User: The target is the ATP-grasp domain of Nitrosomonas europaea glutathione synthetase: KLAITEFPRFTPPSLVTSQEQLILEFLAEHEDIILKPLDGMGGAGIFRIQNTDHNIGVIIETLTRYGTRTIMAQRFLPEIREGDKRILLIAGRPVDYALARIPKPGETRGNLAAGGTGVARPLSARDREIAEELGQILYARGLMLVGLDVIGNHLTEINVTSPTGMREISDQTGTNVAGLMIDALE

The starting minibinder has 63 residues: SLRKEILEIMKEMKPTGEESNKVFRFMSFLKKLGKAKGLSMEEMKEMLLKKVEKIAKEKEENQ

Backbone model:
């Protein structure tokens, strides 16, 4: 989860900390932020907070477990309304379609677990720029399958454990994911 | 061909995300082993076919 901090050229302003005071300072600077856990199980525990919200302290205390758990804060990206795009990297090469996870009205989470809709879309030029640069680096580290999450022009997450989206892309586009997989062995 | 056999099993199995991840992890292992032991591409494909067959059988038995 901390891997995106290695790529500041592509990421939105982000803060990794367990300290409420630092999160409050980050919120004051950016006014609208997302707080999320580093272990990222199913997208649970992602909260959007604005500097005018009530109960900011309770949300921070709960997510950080009273300062004992490190979490990530990121500037809120309004482009999420156009989709949180999952880009799949196989052996360092991007699949030509991303899965755009468009949140339901009133939701700030675009993943399928929150009820968002997954729509396959061709990679934009910026998507391809991010994916190709990270693909070479991550594959050199031994990572055969990687999921990148991109909102608008910014990389927001790198998923290396069990990225999803492969079946949806295959079903919607006819992309032969099994063929791409075998090609990576060759 | 081994490629065709592997593709057919994958197509029929319709693997879940977890099952697909198992195959990718095994492929990562095969590339490292093949470099270390000098395995031919055919030998690696034979090992991949056996792994995919095992995953497909496990899927059928759990359904």
């Amino acid at each position: 989860k901390l891997a995106i901090t290695e790529f500041p050229r592509f990421t939105p302003p982000s803060l990794v900390t367990s300290q409420e005071q630092l999160i409050l300072e980050f919120l004051a600077e950016h006014e609208d932020i997302i707080l999320k856990p580093l272990d990222g199980m199913g997208g649970a525990g992602i909260f959007r907070i604005q500097n005018t919200d009530h109960n900011i302290g309770v949300i921070i205390e709960t997510l950080t477990r009273y300062g004992t758990r490190t979490i990530m804060a990121q500037r809120f990206l309004p482009e999420i309304r156009e989709g949180d795009k999952r880009i799949l990297l196989i052996a360092g090469r991007p699949v030509d379609y991303a899965l755009a996870r468009i949140p339901k009205p009133g939701e700030t989470r675009g993943n399928l677990a929150a009820g968002g809709t997954g729509v396959a879309r061709p990679l934009s030029a910026r998507d391809r720029e991010i994916a190709e640069e990270l693909g070479q680096i991550l594959y050199a580290r031994g990572l055969m399958l990687v999921g990148l999450d991109v909102i608008g022009n910014h990389l927001t997450e790198i998923n290396v454990t069990s990225p999803t989206g492969m079946r949806e892309i295959s079903d919607q586009t006819g992309t032969n994911v099994a063929g791409l997989m075998i090609d990576a062995l060759e | 061909s081994l490629r065709k056999e592997i593709l057919e099993i994958m197509k029929e199995m319709k693997p879940t995300g977890e099952e697909s991840n198992k195959v990718f992890r095994f492929m990562s292992f095969l590339k490292k082993l093949g470099k270390a032991k000098g395995l031919s591409m055919e030998e690696m494909k034979e090992m991949l076919l056996k792994k995919v067959e095992k995953i497909a059988k496990e899927k059928e038995e759990n359904q």

Where does it sit?

Model: Its three helices cover a hydrophobic target patch including I90, M144, L145, M166, M181, I182 and L185, bordered by the S162 to R167 stretch and acidic D183 and E186. All structures and binding outcomes here are computed, not measured. Each trial mutates the reference, the best design so far.

User: Binder R3 forms salt bridges with target D183 and E186, and binder K14's backbone hydrogen-bonds to target R167. Which way does predicted affinity move with R3->V/K14->R?

Model: Downward. No reliable pose emerges. Losing the salt bridges may matter, but neither mutation is isolated.

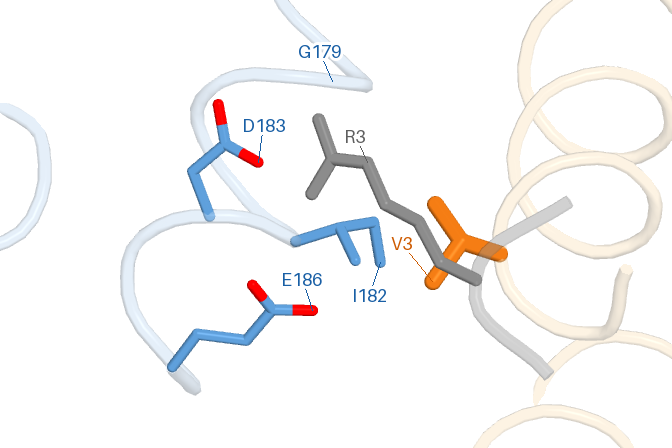
R3->V near target D183 and E186, with the old side chain gray, the new one orange and target residues blue. In every panel, a dashed line is a polar contact in that particular model; the text goes by what most predictions agree on, which may be fewer bonds.

User: Is K14->L, at that same contact with target R167, a stronger predicted binder?

Model: No, it is predicted to be weaker, and its placement is uncertain. Leucine could make the same backbone bond, so the contacts don't explain this.

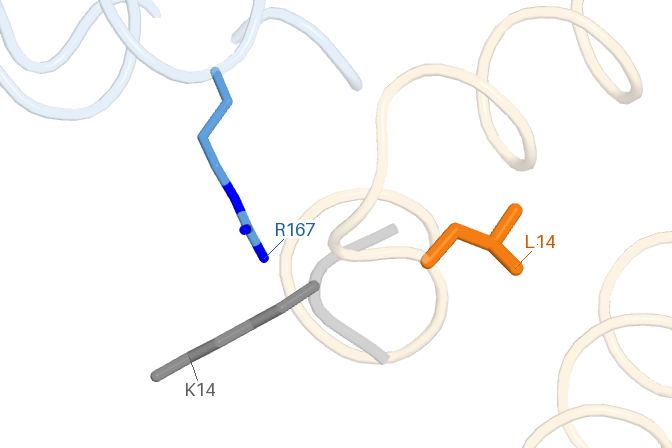
K14->L near target R167, overlaid on the reference pose.

User: Binder L30 grazes target L185, and binder K31 hydrogen-bonds to the target backbone at A184 and L185. Does L30->R/K31->R improve predicted binding?

Model: No, it is expected to bind worse. The pose is unresolved; adjacent arginines may suit this largely nonpolar edge poorly.

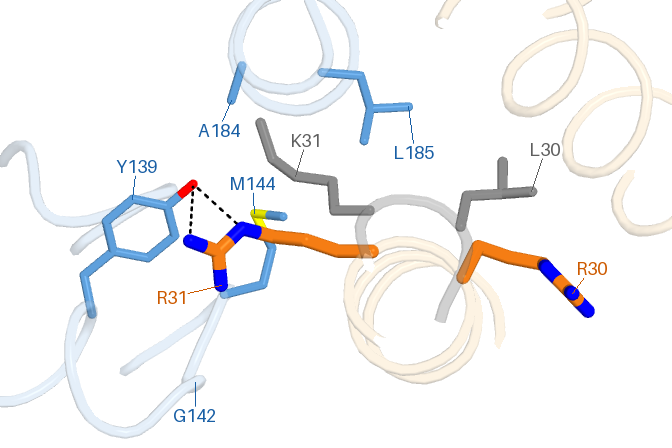
L30->R/K31->R near target M144, A184 and L185.

User: Besides its salt bridges, binder R3 rests on target I182. Where does R3->P take predicted affinity?

Model: Downward, with no dependable pose. Proline removes the positive charge and may also disturb the binder's first helix.

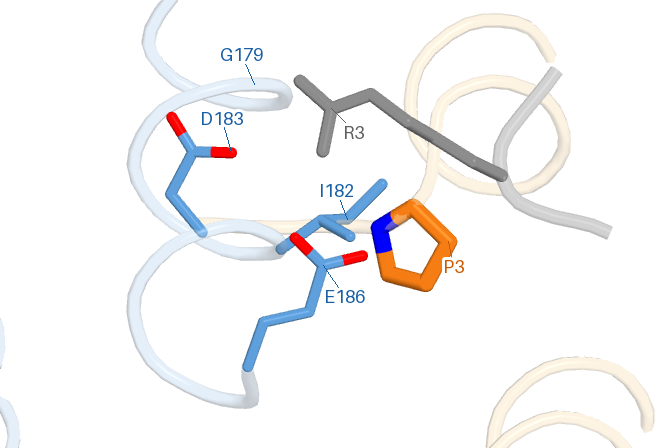
R3->P near target I182, D183 and E186, overlaid on the reference pose.

User: Binder N21 hydrogen-bonds to target S162, and binder L48 brushes target L185. Is N21->Y/L48->Y predicted to bind more strongly?

Model: No, the prediction is weaker binding, without a clear placement. Either ring might be too bulky.

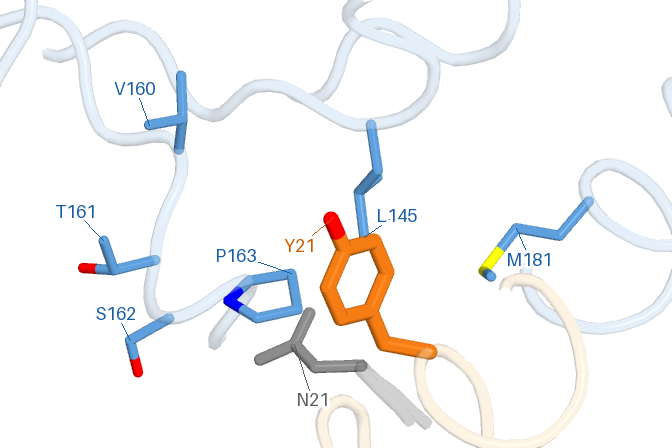
N21->Y near target L145, S162 and P163.

User: Binder R3 pairs with the target's acids, while binder M27 lies against target M181, A184 and L185. Does R3->K/M27->R help predicted binding?

Model: No, modelled binding worsens, and the pose is uncertain. Lysine keeps its position's charge, so burying arginine is the likelier problem, though that is not isolated.

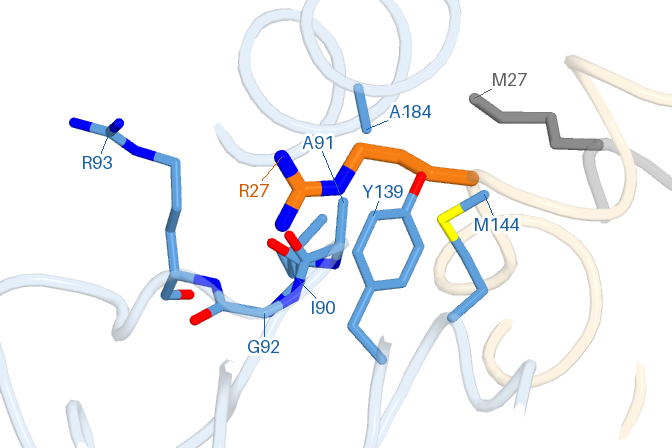
M27->R near target I90, M144 and A184, overlaid on the reference pose.

User: Binder F24 nestles among target I90, M144, L145, M166 and M181; binder K31 holds the target backbone. Which way does predicted affinity go with F24->I/K31->V?

Model: Downward. New contacts cannot be assigned reliably, but isoleucine may underfill the pocket, and valine lacks lysine's hydrogen-bonding group.

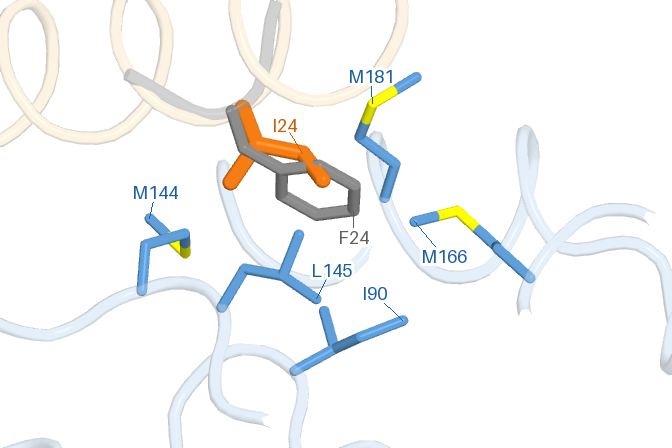
F24->I near target I90, L145 and M166, overlaid on the reference pose.

User: Binder K31 also leans on target L185. Is K31->Y a stronger predicted binder?

Model: Yes, it is predicted to be stronger and replaces the start as the reference. In a shifted pose, tyrosine contacts target M144, L145, M181, A184 and L185 and hydrogen-bonds to M181's backbone. Covering nonpolar surface while keeping a polar anchor probably helps.

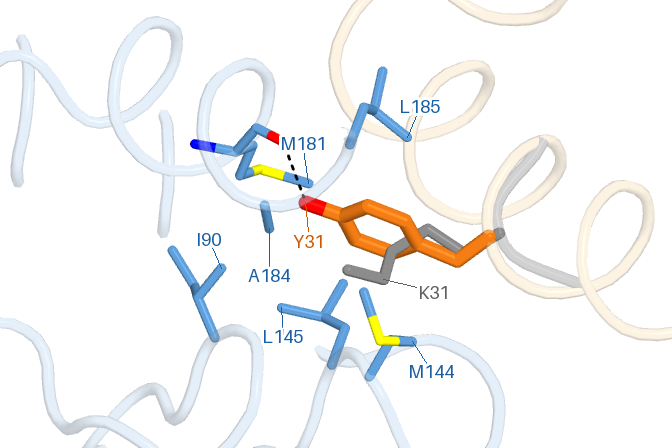
K31->Y near target M144, M181 and L185, with the earlier binder overlaid on the new pose.

User: Binder L7 touches target A178, G179 and I182, and binder M10 also meets target A178. Does L7->P/M10->S improve predicted binding?

Model: No, it is expected to bind far worse, with no trustworthy pose. Proline may break the helix, while serine offers less hydrophobic surface.

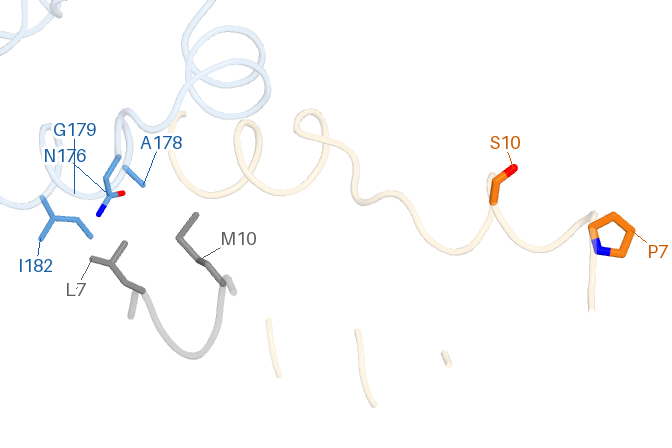
L7->P/M10->S near target A178 and I182, overlaid on the reference pose.

User: Binder S20 contacts target R167, and binder K35 skims target R141 and G142. How does predicted affinity move with S20->M/K35->D?

Model: Downward. Methionine only brushes target A178, and aspartate target G142. Binder L7 and M10 lose their packing against target A178, which may explain the decline.

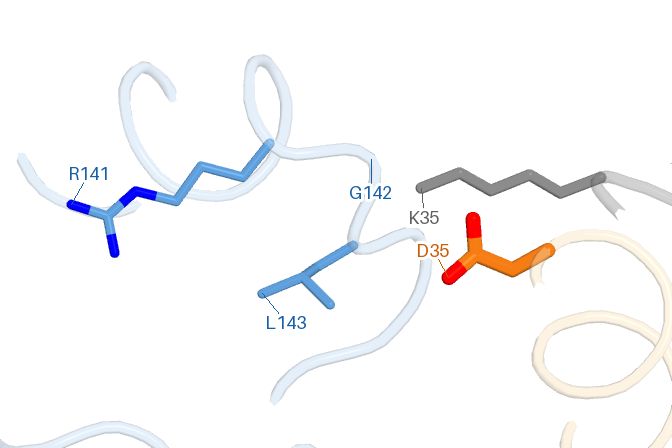
K35->D near target R141, G142 and L143.

User: Binder K32 hydrogen-bonds to the backbone of target T161. Is K32->W predicted to be stronger?

Model: No, it is predicted to bind about as well, so the reference stays. Tryptophan just grazes target L143 and V160, suggesting a peripheral position.

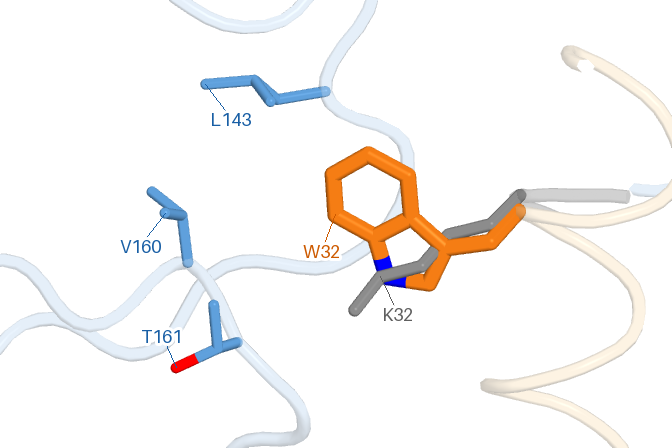
K32->W near target L143, V160 and T161.

User: Binder G17 hardly reaches target R167. Does G17->D make predicted binding better?

Model: Yes, modelled binding goes up, and this becomes the reference. The pose shifts, with aspartate touching target T164 and hydrogen-bonding to the backbone of G165, M166 and R167. Successive backbone NH groups suit a carboxylate, which likely explains the gain.

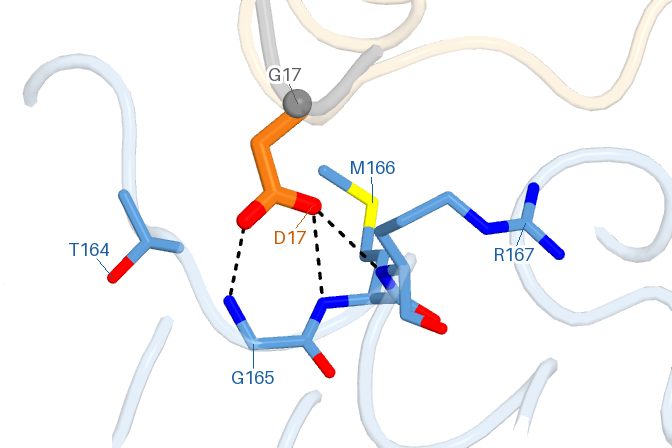
G17->D near target T164 through R167, with the earlier binder overlaid on the new pose.

User: Binder K11 brushes target N176, and binder F24 fills the hydrophobic pocket. Which way does K11->E/F24->Y move predicted affinity?

Model: Sharply downward. Glutamate makes no lasting target contact, and the ring loses target I90 and M144. The pocket may tolerate a hydroxyl poorly, though this trial cannot separate the mutations.

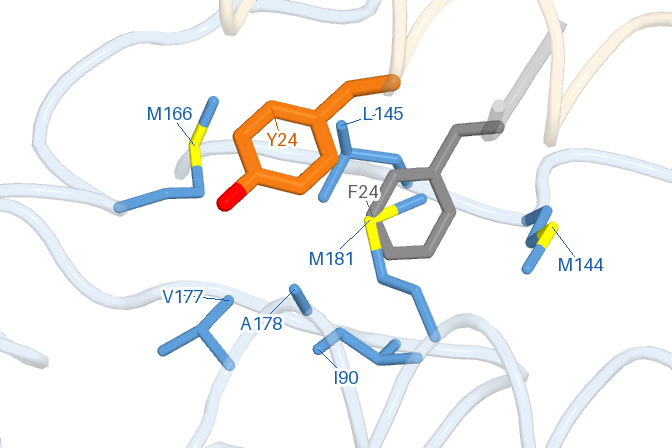
F24->Y near target I90, M144 and M166.

User: Binder N21 now touches target S162 and bonds to P163's backbone; binder L48 meets target M181. Is N21->Y/L48->Y predicted to strengthen this reference?

Model: No, it is predicted to be far weaker. Binder Y21 keeps the bond and adds target L145 and M166, but the pose shifts and binder Y48 has no stable target contact. Extra bulk may unseat the helices.

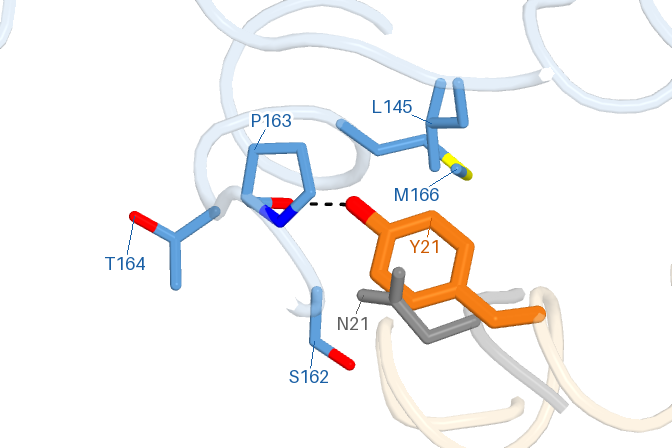
N21->Y near target S162, P163 and M166.

User: Binder F24 reaches target I90, M144 and L145 in its pocket. Does F24->W improve predicted binding?

Model: No, computed binding is far worse. Tryptophan keeps target M166, A178 and M181 but loses the partners you name, and binder D17 loses its bonds to target G165 and M166. The ring is probably too large to seat properly.

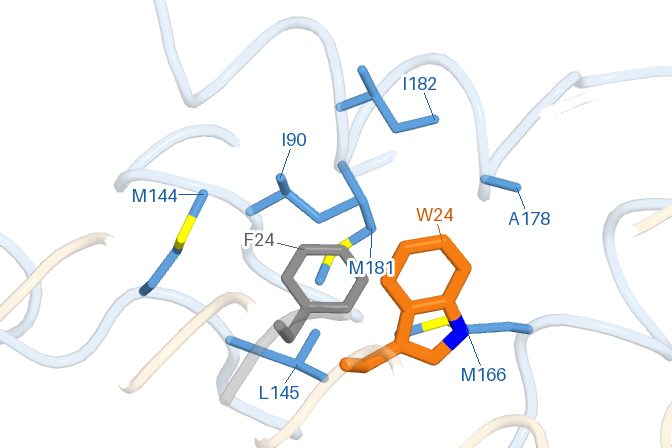
F24->W near target I90, L145 and M181.

User: In that same pocket, where does predicted affinity go with F24->Y alone?

Model: Steeply downward. Tyrosine retains target L145, M166 and M181 but again loses I90 and M144. This mutation suffices for a large loss, suggesting a pocket selective for both shape and polarity.

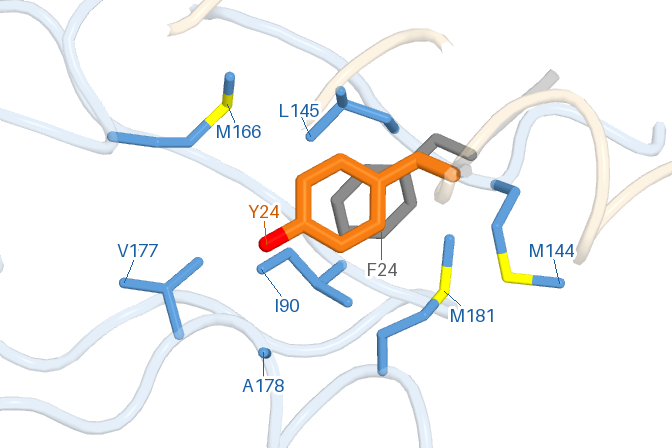
F24->Y near target L145, M166 and M181.

User: Binder L7 touches target G179 and I182, and its backbone bonds to target N176. Binder Y31 hydrogen-bonds to target Y139 and contacts M144. Is L7->E/Y31->K a stronger predicted binder?

Model: Yes, it is predicted to be stronger and becomes the reference. Glutamate hydrogen-bonds to target N176 and touches A178. The restored lysine meets target M144 and L185 and bonds to the backbone of A184 and L185. Since tyrosine previously beat lysine, glutamate may drive the gain, but neither mutation is isolated here.

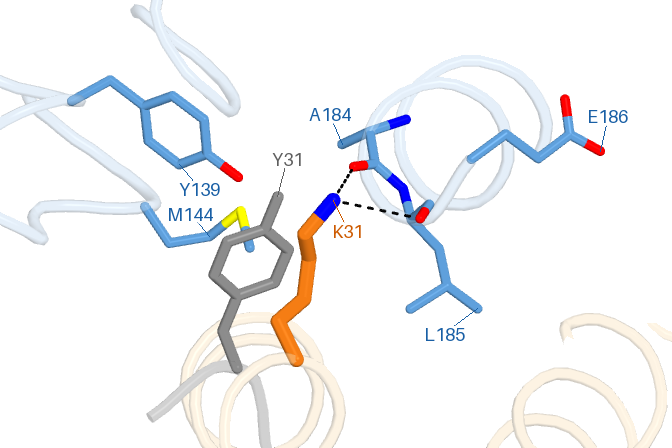
Y31->K near target Y139, M144, A184 and L185.

User: Binder I6 rests on target I182, and binder M41 on target L185 and E186. Does I6->V/M41->S improve predicted binding?

Model: Yes, modelled binding rises, and both carry forward. Valine contacts target A178 and I182, while serine hydrogen-bonds to target L185's backbone. Smaller side chains may let the helices settle better, though their separate contributions are unknown.

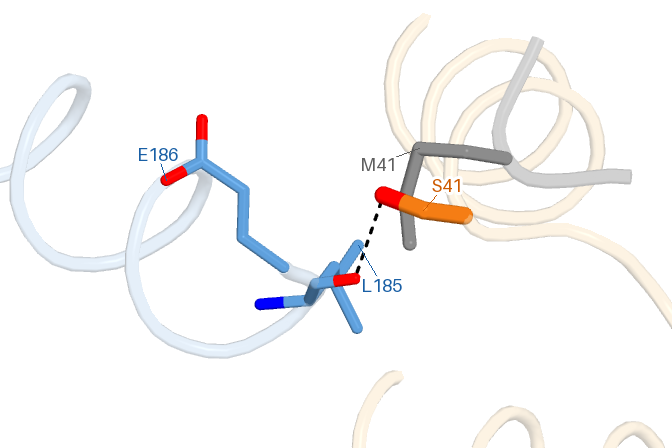
M41->S near target L185 and E186.

User: Which design comes out best overall?

Model: The one carrying I6->V/L7->E/G17->D/M41->S: SLRKEVEEIMKEMKPTDEESNKVFRFMSFLKKLGKAKGLSSEEMKEMLLKKVEKIAKEKEENQ

It is predicted to bind far better than the start, with a confidently modelled interface.

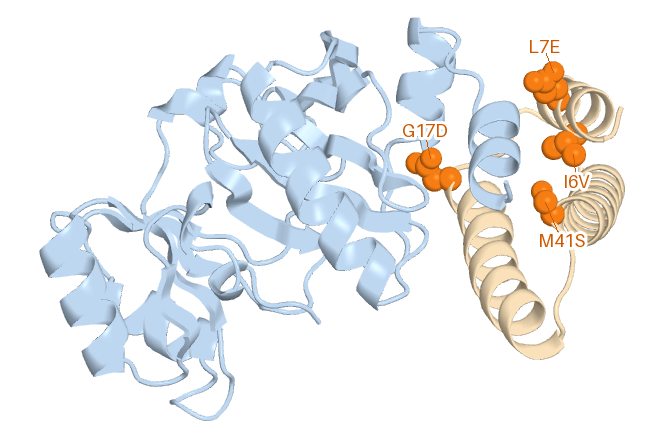
The whole final complex, with the target pale blue, the binder pale orange and side chains differing from the start as orange spheres.

User: What does this target want from a binder?

Model: The predictions favor a hydrophobic center ringed by polar anchors. Binder position 24 calls for phenylalanine against target I90, M144, L145, M166 and M181, supported by the binder's nonpolar M10, M27 and L48.

At the rim, they favor binder D17 against the target backbone from G165 to R167, and positive binder R3 and K45 facing target D183 and E186. Compact binder N21 sits by target S162, while binder position 31 accommodates lysine or tyrosine, depending on context. Binder E7, beside target N176, and the small binder residues V6 and S41 have support only from paired mutations.

The predictions disfavor tyrosine or tryptophan at binder position 24 and proline in the first helix. Less certainly, because the mutations come in pairs, they also disfavor arginine at 27 and tyrosines at 21 and 48.